The target is thiamine-phosphate synthase from Bacteroidota.

Target sequence: MKSLQGIYAVTDEVLTPKSTIVKQVEEALEAGAKVIQLRDKSSTDDELEPIAKSLQDLCDQKKATFFINDRVQLAKKIGADGVHVGFRDQTVKETREEVGEKMLIGVSCYGDIERAKQAVNDGADYVAFGAIYPSKTKPKADVVSKEIISKAKAELDVPICVIGGINRKNINEIVDFQPDLYALVSDIFESESIKKTVTELNKLISKSE

Starting binder: EFREWYDLYLRAEDEIDDLEDELNAGNYENEEERERAREELRDLEEQYQFYLEIARFLRAQAEQQQ

The two are predicted to dock like this:
């Protein structure tokens, strides 16, 4: 059974170019990443399909869970494990109708617990909160209090994902709040060694058990 | 340098996300405002593609020097 917990590696069009993305994801999976998201804004679905299929196959081999960001039709076409979507009043219900009952749906909720409650009621399989740490990458994003994690864990029946500015130096500050998924991008894919970084991240999150 | 172009790429990505959320919400007073937002999105997407290609080139160049 594929899980929704642990290190959630999210790709980046600069850091994981098409020529190396499959090898980079394989390294993350070999080191114990449990969930992978393909995030690509510039390609057409047709251009991305071969990579999406390769990543889904690789995640199947490693018993990891694979998500496609935003591209509901591509996720449906290739039979991806899940799709991750942004929040809208009707996005989760529309997505569920499109992809059926088996595909997982993850939803970005930023810092809004009420939006997360609505997403869960509408059929989301996990909800994500962030940005947890400030960065240059989202100058308009507000930093979300870590206490939202504990509140969401108490009030919602789905896995809780955290994202935004998380790296090996700060992830230990989040562990006591007991999120289910830790989403990272650059700390994994900009590192000199993906395997060593994911191994270290896994050790850091395991200490709080 | 790479960091400057990567930061521009990331900011364009964030602006695209914000504008896509706004377009999906559909809170426009008329079709002309919605079309202006779509034109802004196309401009942002062109900026994104430009920054993406430069950042990719600089990253690949740095890795070859190892």
């Amino acid at each position: 059974m594929k899980s929704l917990q642990g290190i959630y590696a999210v790709t980046d069009e600069v850091l994981t170019p098409k020529s190396t993305i499959v090898k980079q994801v394989e390294e993350a999976l070999e080191a114990g990443a449990k969930v992978i998201q393909l995030r690509d804004k510039s390609s057409t679905d047709d251009e991305l399909e071969p990579i999406a299929k390769s990543l889904q196959d690789l995640c199947d081999q490693k018993k990891a869970t694979f998500f496609i960001n935003d591209r509901v039709q591509l996720a449906k076409k290739i039979g991806a494990d899940g799709v991750h979507v942004g929040f809208r009043d009707q996005t989760v219900k529309e997505t569920r109708e499109e992809v059926g009952e088996k595909m997982l749906i993850g939803v970005s909720c930023y810092g809004d617990i009420e939006r997360a409650k609505q997403a869960v009621n509408d059929g989301a399989d996990y909800v994500a909160f962030g940005a947890i740490y400030p960065s240059k990458t989202k100058p308009k994003a507000d930093v979300v209090s870590k206490e939202i994690i504990s509140k969401a864990k108490a009030e919602l029946d789905v896995p809780i994902c955290v994202i935004g500015g998380i790296n090996r130096k700060n992830i230990n500050e989040i562990v006591d709040f007991q999120p289910d998924l830790y989403a990272l991008v650059s700390d994994i894919f900009e590192s000199e060694s993906i395997k060593k970084t994911v191994t270290e991240l896994n050790k850091l999150i395991s200490k709080s058990e | 340098e790479f960091r400057e172009w990567y930061d521009l790429y990331l900011r364009a990505e964030d602006e695209i996300d914000d504008l896509e959320d706004e377009l999906n919400a559909g809170n426009y007073e008329n079709e002309e405002e919605r079309e202006r937002a779509r034109e802004e999105l196309r401009d942002l997407e062109e900026q994104y593609q430009f920054y993406l290609e430069i950042a990719r080139f600089l990253r690949a160049q740095a890795e070859q020097q190892q």

All structures and outcomes here are model predictions, and none has been checked by experiment.

## Mutant 1: R11S, E13R, Y28F, R59Y

In the starting binder, Glu13 on helix 1 pairs with the target's Arg39 but lies near its like-charged Asp12. Arg59 on helix 2 rests on target Val14 and Leu15 and hydrogen-bonds to the Phe189 backbone. Binder Arg11 grazes target Thr137 and Pro139, while Tyr28, in the loop, has no steady partner.

Together, the substitutions are predicted to strengthen binding, and this mutant becomes the parent. Arg13 forms a salt bridge with target Asp12, although it lies near Arg39, which also loses its pairing with binder Asp17. Tyr59 gives up the backbone bond but still covers Val14 and Leu15. Ser11 and Phe28 touch little or nothing. Complementing Asp12 and placing a ring on the hydrophobic patch may both help, though neither is tested alone.

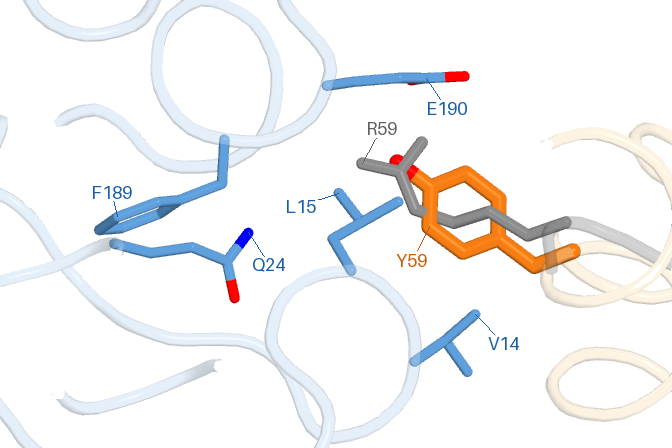
R59Y near target Val14, Leu15 and Phe189, with the old side chain gray, the new one orange and target residues blue. Each close-up shows one of several predicted models, with close polar atoms joined by dashes; some don't hold up in repeat predictions, and the text doesn't count them.

## Mutant 2: E15Q, A25L

On binder helix 1, Glu15 has no stable contact and Ala25 just reaches target Arg88 and Asp89.

The predicted binding verdict is neutral, so the parent stays. Gln15 finds no partner, and Leu25 only brushes target Asp89 and Arg115, apparently too lightly to matter.

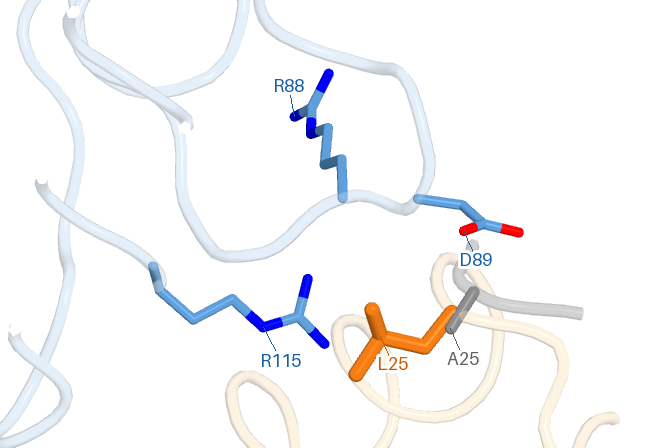
A25L with target Arg88, Asp89 and Arg115.

## Mutant 3: D18E, A25L

A25L now comes with a longer acid in place of binder Asp18, which grazes target Tyr110.

In this mutant, the binder's modelled hold is about the same, and neither substitution is kept. Glu18 reaches target Lys138, and Leu25 skims Phe87 and Arg115. The new salt bridge brings no evident gain, perhaps because exposed charges are already well satisfied by water.

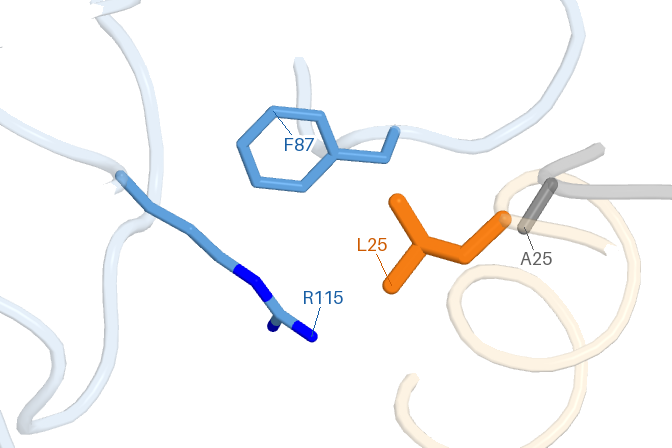
A25L with target Phe87 and Arg115.

## Mutant 4: N24G, A25L

Here A25L is joined by removal of the neighboring side chain, Asn24, which leans on target Arg88 near the end of helix 1.

In terms of predicted binding, the pair is an improvement and becomes the new parent. Gly24 makes only light contact, but Leu25 now packs against target Phe87. Elsewhere, binder Asp18 hydrogen-bonds to Tyr110, Glu20 lies against Arg88, and Asp21 meets Gly86. Since A25L brought no gain in mutants 2 and 3, glycine probably makes room for the helix to settle against this loop. Whether N24G would suffice alone is unknown.

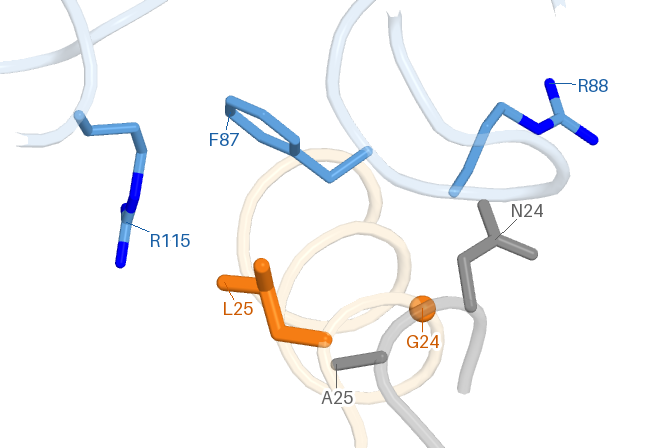
N24G and A25L with target Phe87, Arg88 and Arg115.

## Mutant 5: F2I, L10A, D14E, Y48L

On helix 1, binder Phe2, Leu10 and Asp14 lie against target Val14, Thr137 and Lys138, respectively. On helix 2, Tyr48 hydrogen-bonds to target Glu13 and packs on Lys41.

These substitutions greatly weaken predicted binding and are dropped. Ile2, Ala10 and Leu48 all lose steady contact, and binder Tyr9 slips off target Asp12. New interactions, including a salt bridge from Glu14 to target Arg39, do not compensate. The smaller side chains probably leave too much surface uncovered.

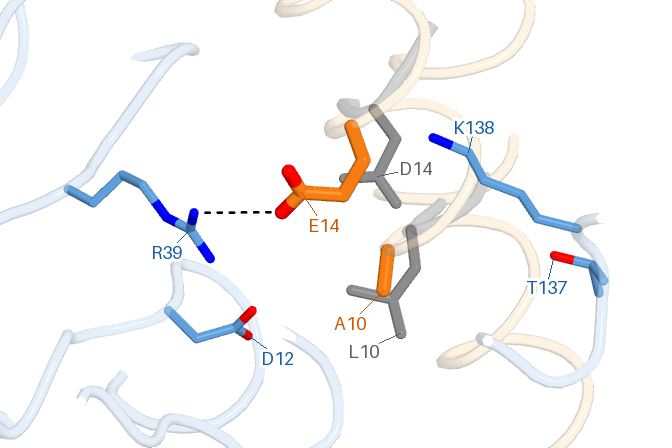
D14E and L10A with target Asp12, Arg39, Thr137 and Lys138.

## Mutant 6: R3Q, E15Q

Binder Arg3, near the start of helix 1, forms a salt bridge with target Glu190, whereas binder Glu15 has no regular partner.

For this pair the computed verdict is neutral, and the parent is retained. Gln3 hardly reaches Glu190, and Gln15 remains free. The salt bridge therefore seems dispensable.

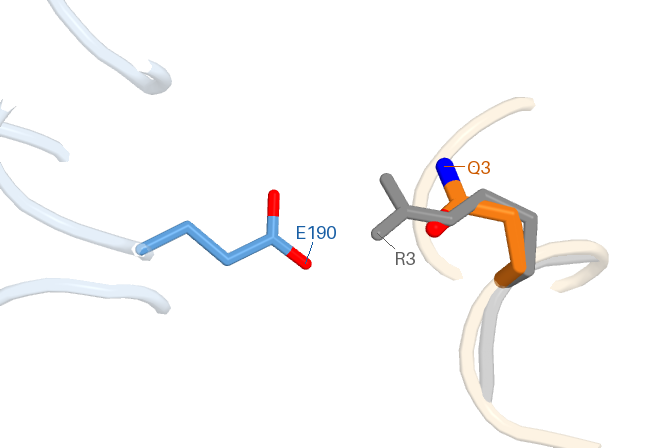
R3Q with target Glu190.

## Mutant 7: S11K, Y48S, Q49K, Y59S

Binder Ser11 and Gln49 graze target Thr137 and Ser42, respectively. On helix 2, Tyr48 engages target Glu13 and Lys41, and Tyr59 covers Val14 and Leu15.

The mutant's predicted hold is far weaker, and it is discarded. No reliable bound arrangement emerges, so new contacts cannot be described. Replacing the rings with serine plausibly removes important packing, though the added lysines may also contribute.

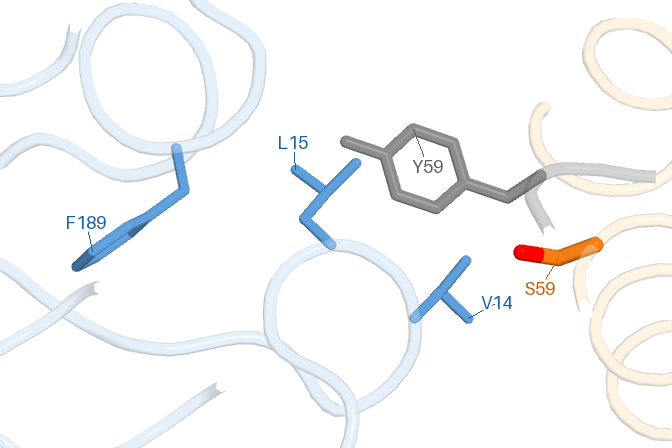
Y59S with target Val14, Leu15 and Phe189.

## Mutant 8: R3H, E20Q, Y48F, Y59F

Binder Arg3 pairs with target Glu190, and Glu20 bridges Lys41 and Arg88 while lying near Asp70. Binder Tyr48 hydrogen-bonds to target Glu13, whereas Tyr59 only packs on Val14 and Leu15.

For predicted binding, this is a step backward, so the parent stands. His3 hydrogen-bonds to Glu190 and Gln20 to Arg88, but their salt bridges are gone. Both phenylalanines keep their packing, with Phe59 also reaching target Pro17. Phe48 cannot hydrogen-bond to target Glu13, and binder Tyr9 and Arg56 also lose links to that residue. Because R3Q was tolerated, the lost charge at 20 and hydroxyl at 48 are likelier causes.

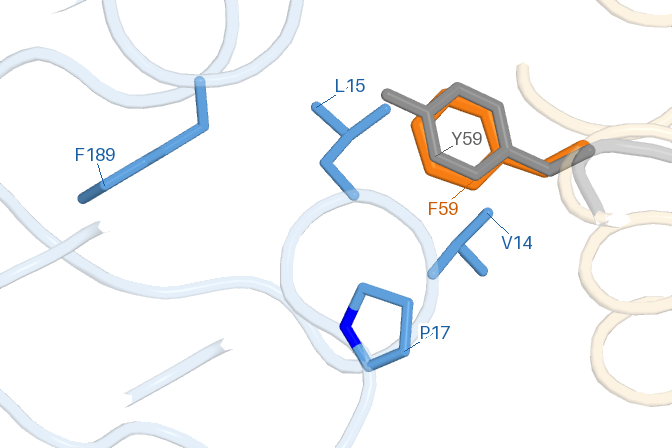
Y59F with target Val14, Leu15, Pro17 and Phe189.

## Mutant 9: Q47E, F50E

Gln47 and Phe50 sit on binder helix 2, neither in lasting contact with the target.

The substitutions leave predicted binding essentially unchanged and are not adopted. Both glutamates stay out of the interface, which likely explains why the added charge is tolerated.

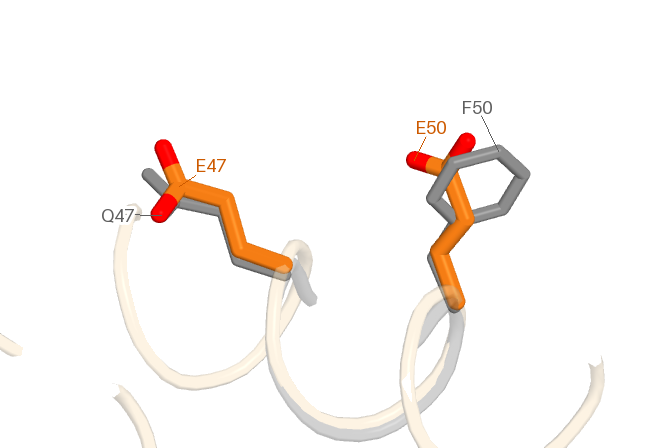
Q47E and F50E, with no target residue close enough to be drawn.

## Mutant 10: Y6N, S11G

On helix 1, binder Tyr6 hydrogen-bonds to target Asp12 and lies across Asp12, Val14 and Leu15. Binder Ser11 brushes Thr137.

The predicted verdict is unfavorable, and the parent remains. Asn6 only skims Val14, while Gly11 still brushes Thr137. Binder Asp18, Asp21 and Ala55 also lose contacts. Asparagine seems too short to replace tyrosine's combined packing and hydrogen bonding, although a mid-helix glycine could also loosen the binder.

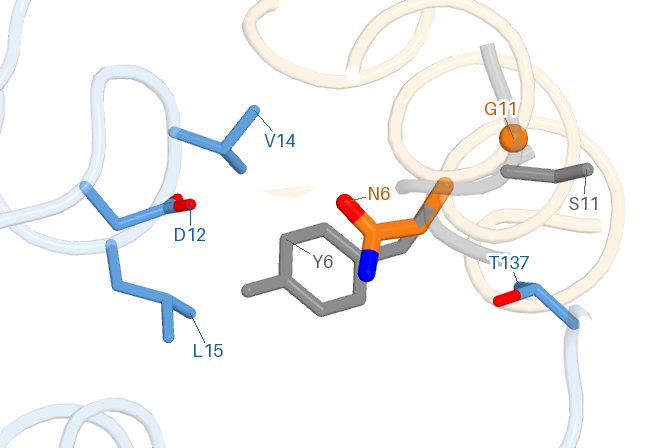
Y6N and S11G with target Asp12, Val14, Leu15 and Thr137.

## Mutant 11: F2Y, Y9Q, D14S, R56Y

Binder Phe2, Tyr9 and Arg56 all pack around target Val14. Tyr9 also hydrogen-bonds to target Asp12 and the Glu13 backbone, and Arg56 binds that glutamate's backbone and charge while lying near Lys18. Binder Asp14 rests on target Lys138.

Here the modelled hold is much weaker, and the mutant is set aside. It has no dependable docked position. Disrupting the network around target Asp12 to Val14 is a plausible cause, but no single substitution can be blamed.

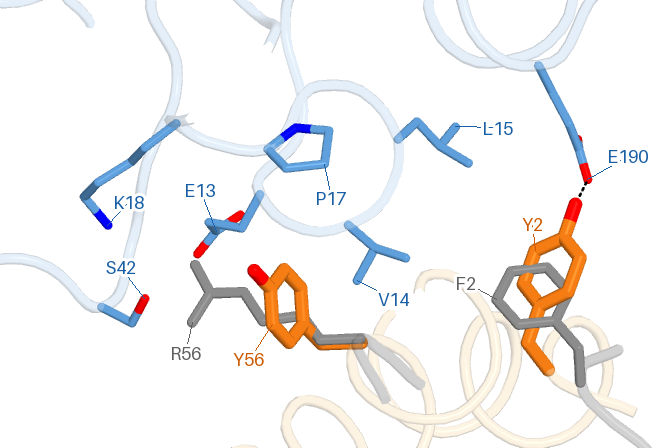
R56Y and F2Y with target Glu13, Val14, Leu15, Lys18 and Glu190.

## Mutant 12: L25D, L52N

Binder Leu25 packs against target Phe87, and Leu52, on helix 2, against target Glu13.

In predicted binding, the pair falls behind the parent and is not kept. Asp25 forms a salt bridge with target Arg115, as does binder Asp21, and Asn52 hydrogen-bonds to target Glu13 and Ser42. However, the Phe87 packing disappears, along with the contacts from binder Asp18 to Tyr110 and Asp21 to Gly86. The new polar links apparently cannot replace the close fit gained in mutant 4.

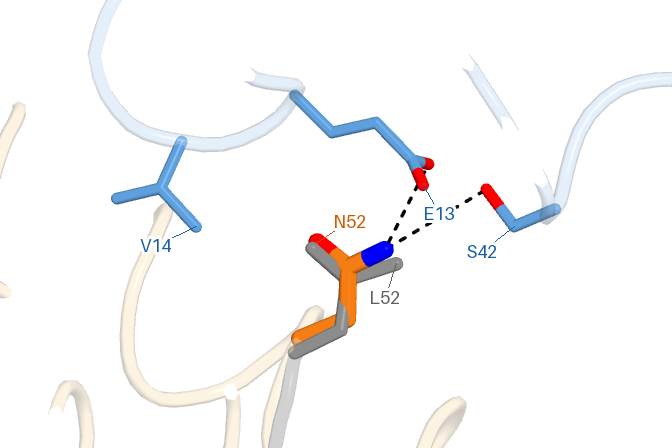
L52N with target Glu13, Val14 and Ser42.

## Mutant 13: E15Q, N27D

Neither binder Glu15 on helix 1 nor Asn27 in the loop touches the target consistently.

These substitutions leave computed binding about where it was, so the parent continues. Both new residues remain unengaged, probably explaining the lack of effect, although binder Leu25 gains contact with target Arg115.

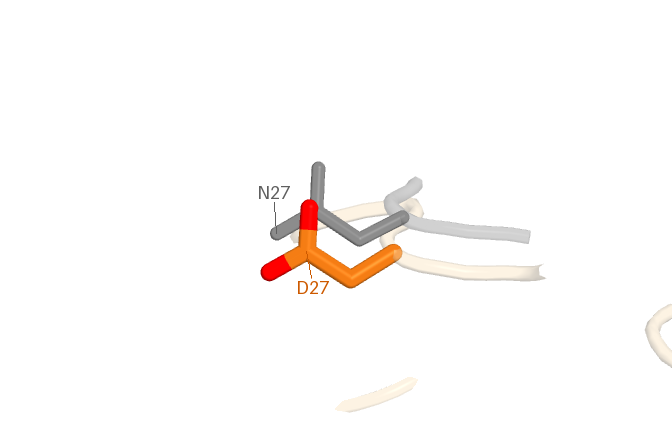
N27D, with no target residue near enough to be shown.

## Mutant 14: Y6H, Y9F, R13D, E20W

Along helix 1, binder Tyr6 and Tyr9 hydrogen-bond to target Asp12 and pack on Val14. Binder Arg13 pairs with Asp12, and Glu20 with Lys41 and Arg88.

The predicted verdict is strongly unfavorable, and nothing is carried forward. The model cannot place this binder with confidence. Losing the tyrosine hydroxyls and returning an acid to position 13 probably leaves target Asp12 poorly matched. Tryptophan at 20 also cannot form salt bridges, and these effects cannot be separated.

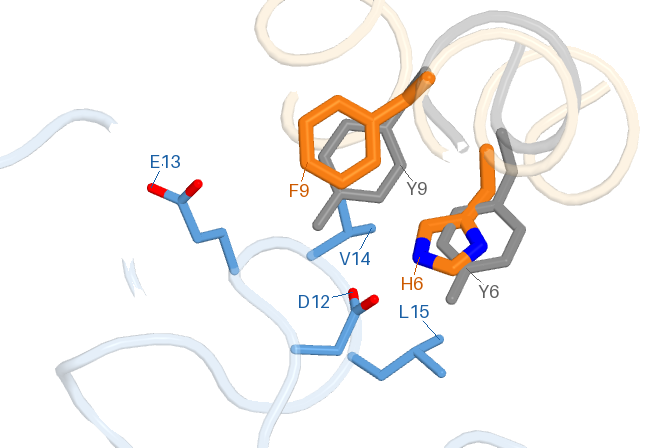
Y6H and Y9F, laid onto the parent's pose, with target Asp12, Glu13, Val14 and Leu15.

## Mutant 15: S11H, D21M

Binder Ser11 lightly touches target Thr137. Further along helix 1, Asp21 nestles against target Gly86, Phe87 and Tyr110, hydrogen-bonding to Tyr110 and the backbone of Phe87 and Arg88.

This mutant's predicted hold is weaker, and the parent is kept. His11 packs on Thr137 and Met21 on Phe87 and Tyr110, but the hydrogen bonds at 21 vanish. Binder Asp18 also releases Tyr110, and Leu25 leaves Phe87. A short carboxylate likely anchors this loop in a way methionine cannot, though His11 may share responsibility.

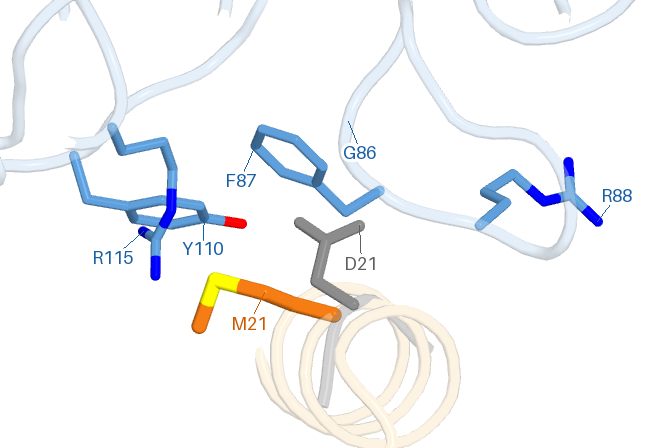
D21M with target Gly86, Phe87, Arg88 and Tyr110.

## What the target wants from a binder

The best design is mutant 4, which carries R11S, E13R, N24G, A25L, Y28F and R59Y and is predicted to bind better than the starting binder.

Final binder: EFREWYDLYLSARDEIDDLEDELGLGNFENEEERERAREELRDLEEQYQFYLEIARFLYAQAEQQQ

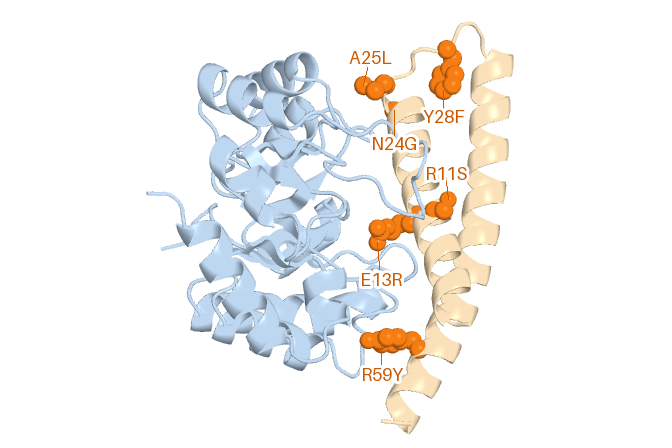
The final complex, with the target pale blue, the binder pale orange and side chains that differ from the start as orange spheres.

Around the target loop from Asp12 to Leu15, the predictions favor aromatic packing combined with polar partners for the acids. Binder Tyr6, Tyr9 and Arg13 engage Asp12, while Tyr48, Leu52 and Arg56 engage Glu13. Binder Phe2, Tyr6, Tyr9 and Tyr59 cover the hydrophobic patch centered on Val14.

Toward the end of helix 1, they favor Glu20 between target Lys41 and Arg88, Asp21 against Tyr110 and the loop backbone, and Gly24 alongside Leu25, which packs on Phe87.

Binder positions 3, 15, 27, 47 and 50 tolerate some change. The predictions argue against shrinking the interface rings, removing the hydroxyls that reach target Asp12 and Glu13, or trading close packing for extra salt bridges. Since every mutant combines substitutions, these preferences for individual positions remain inferences.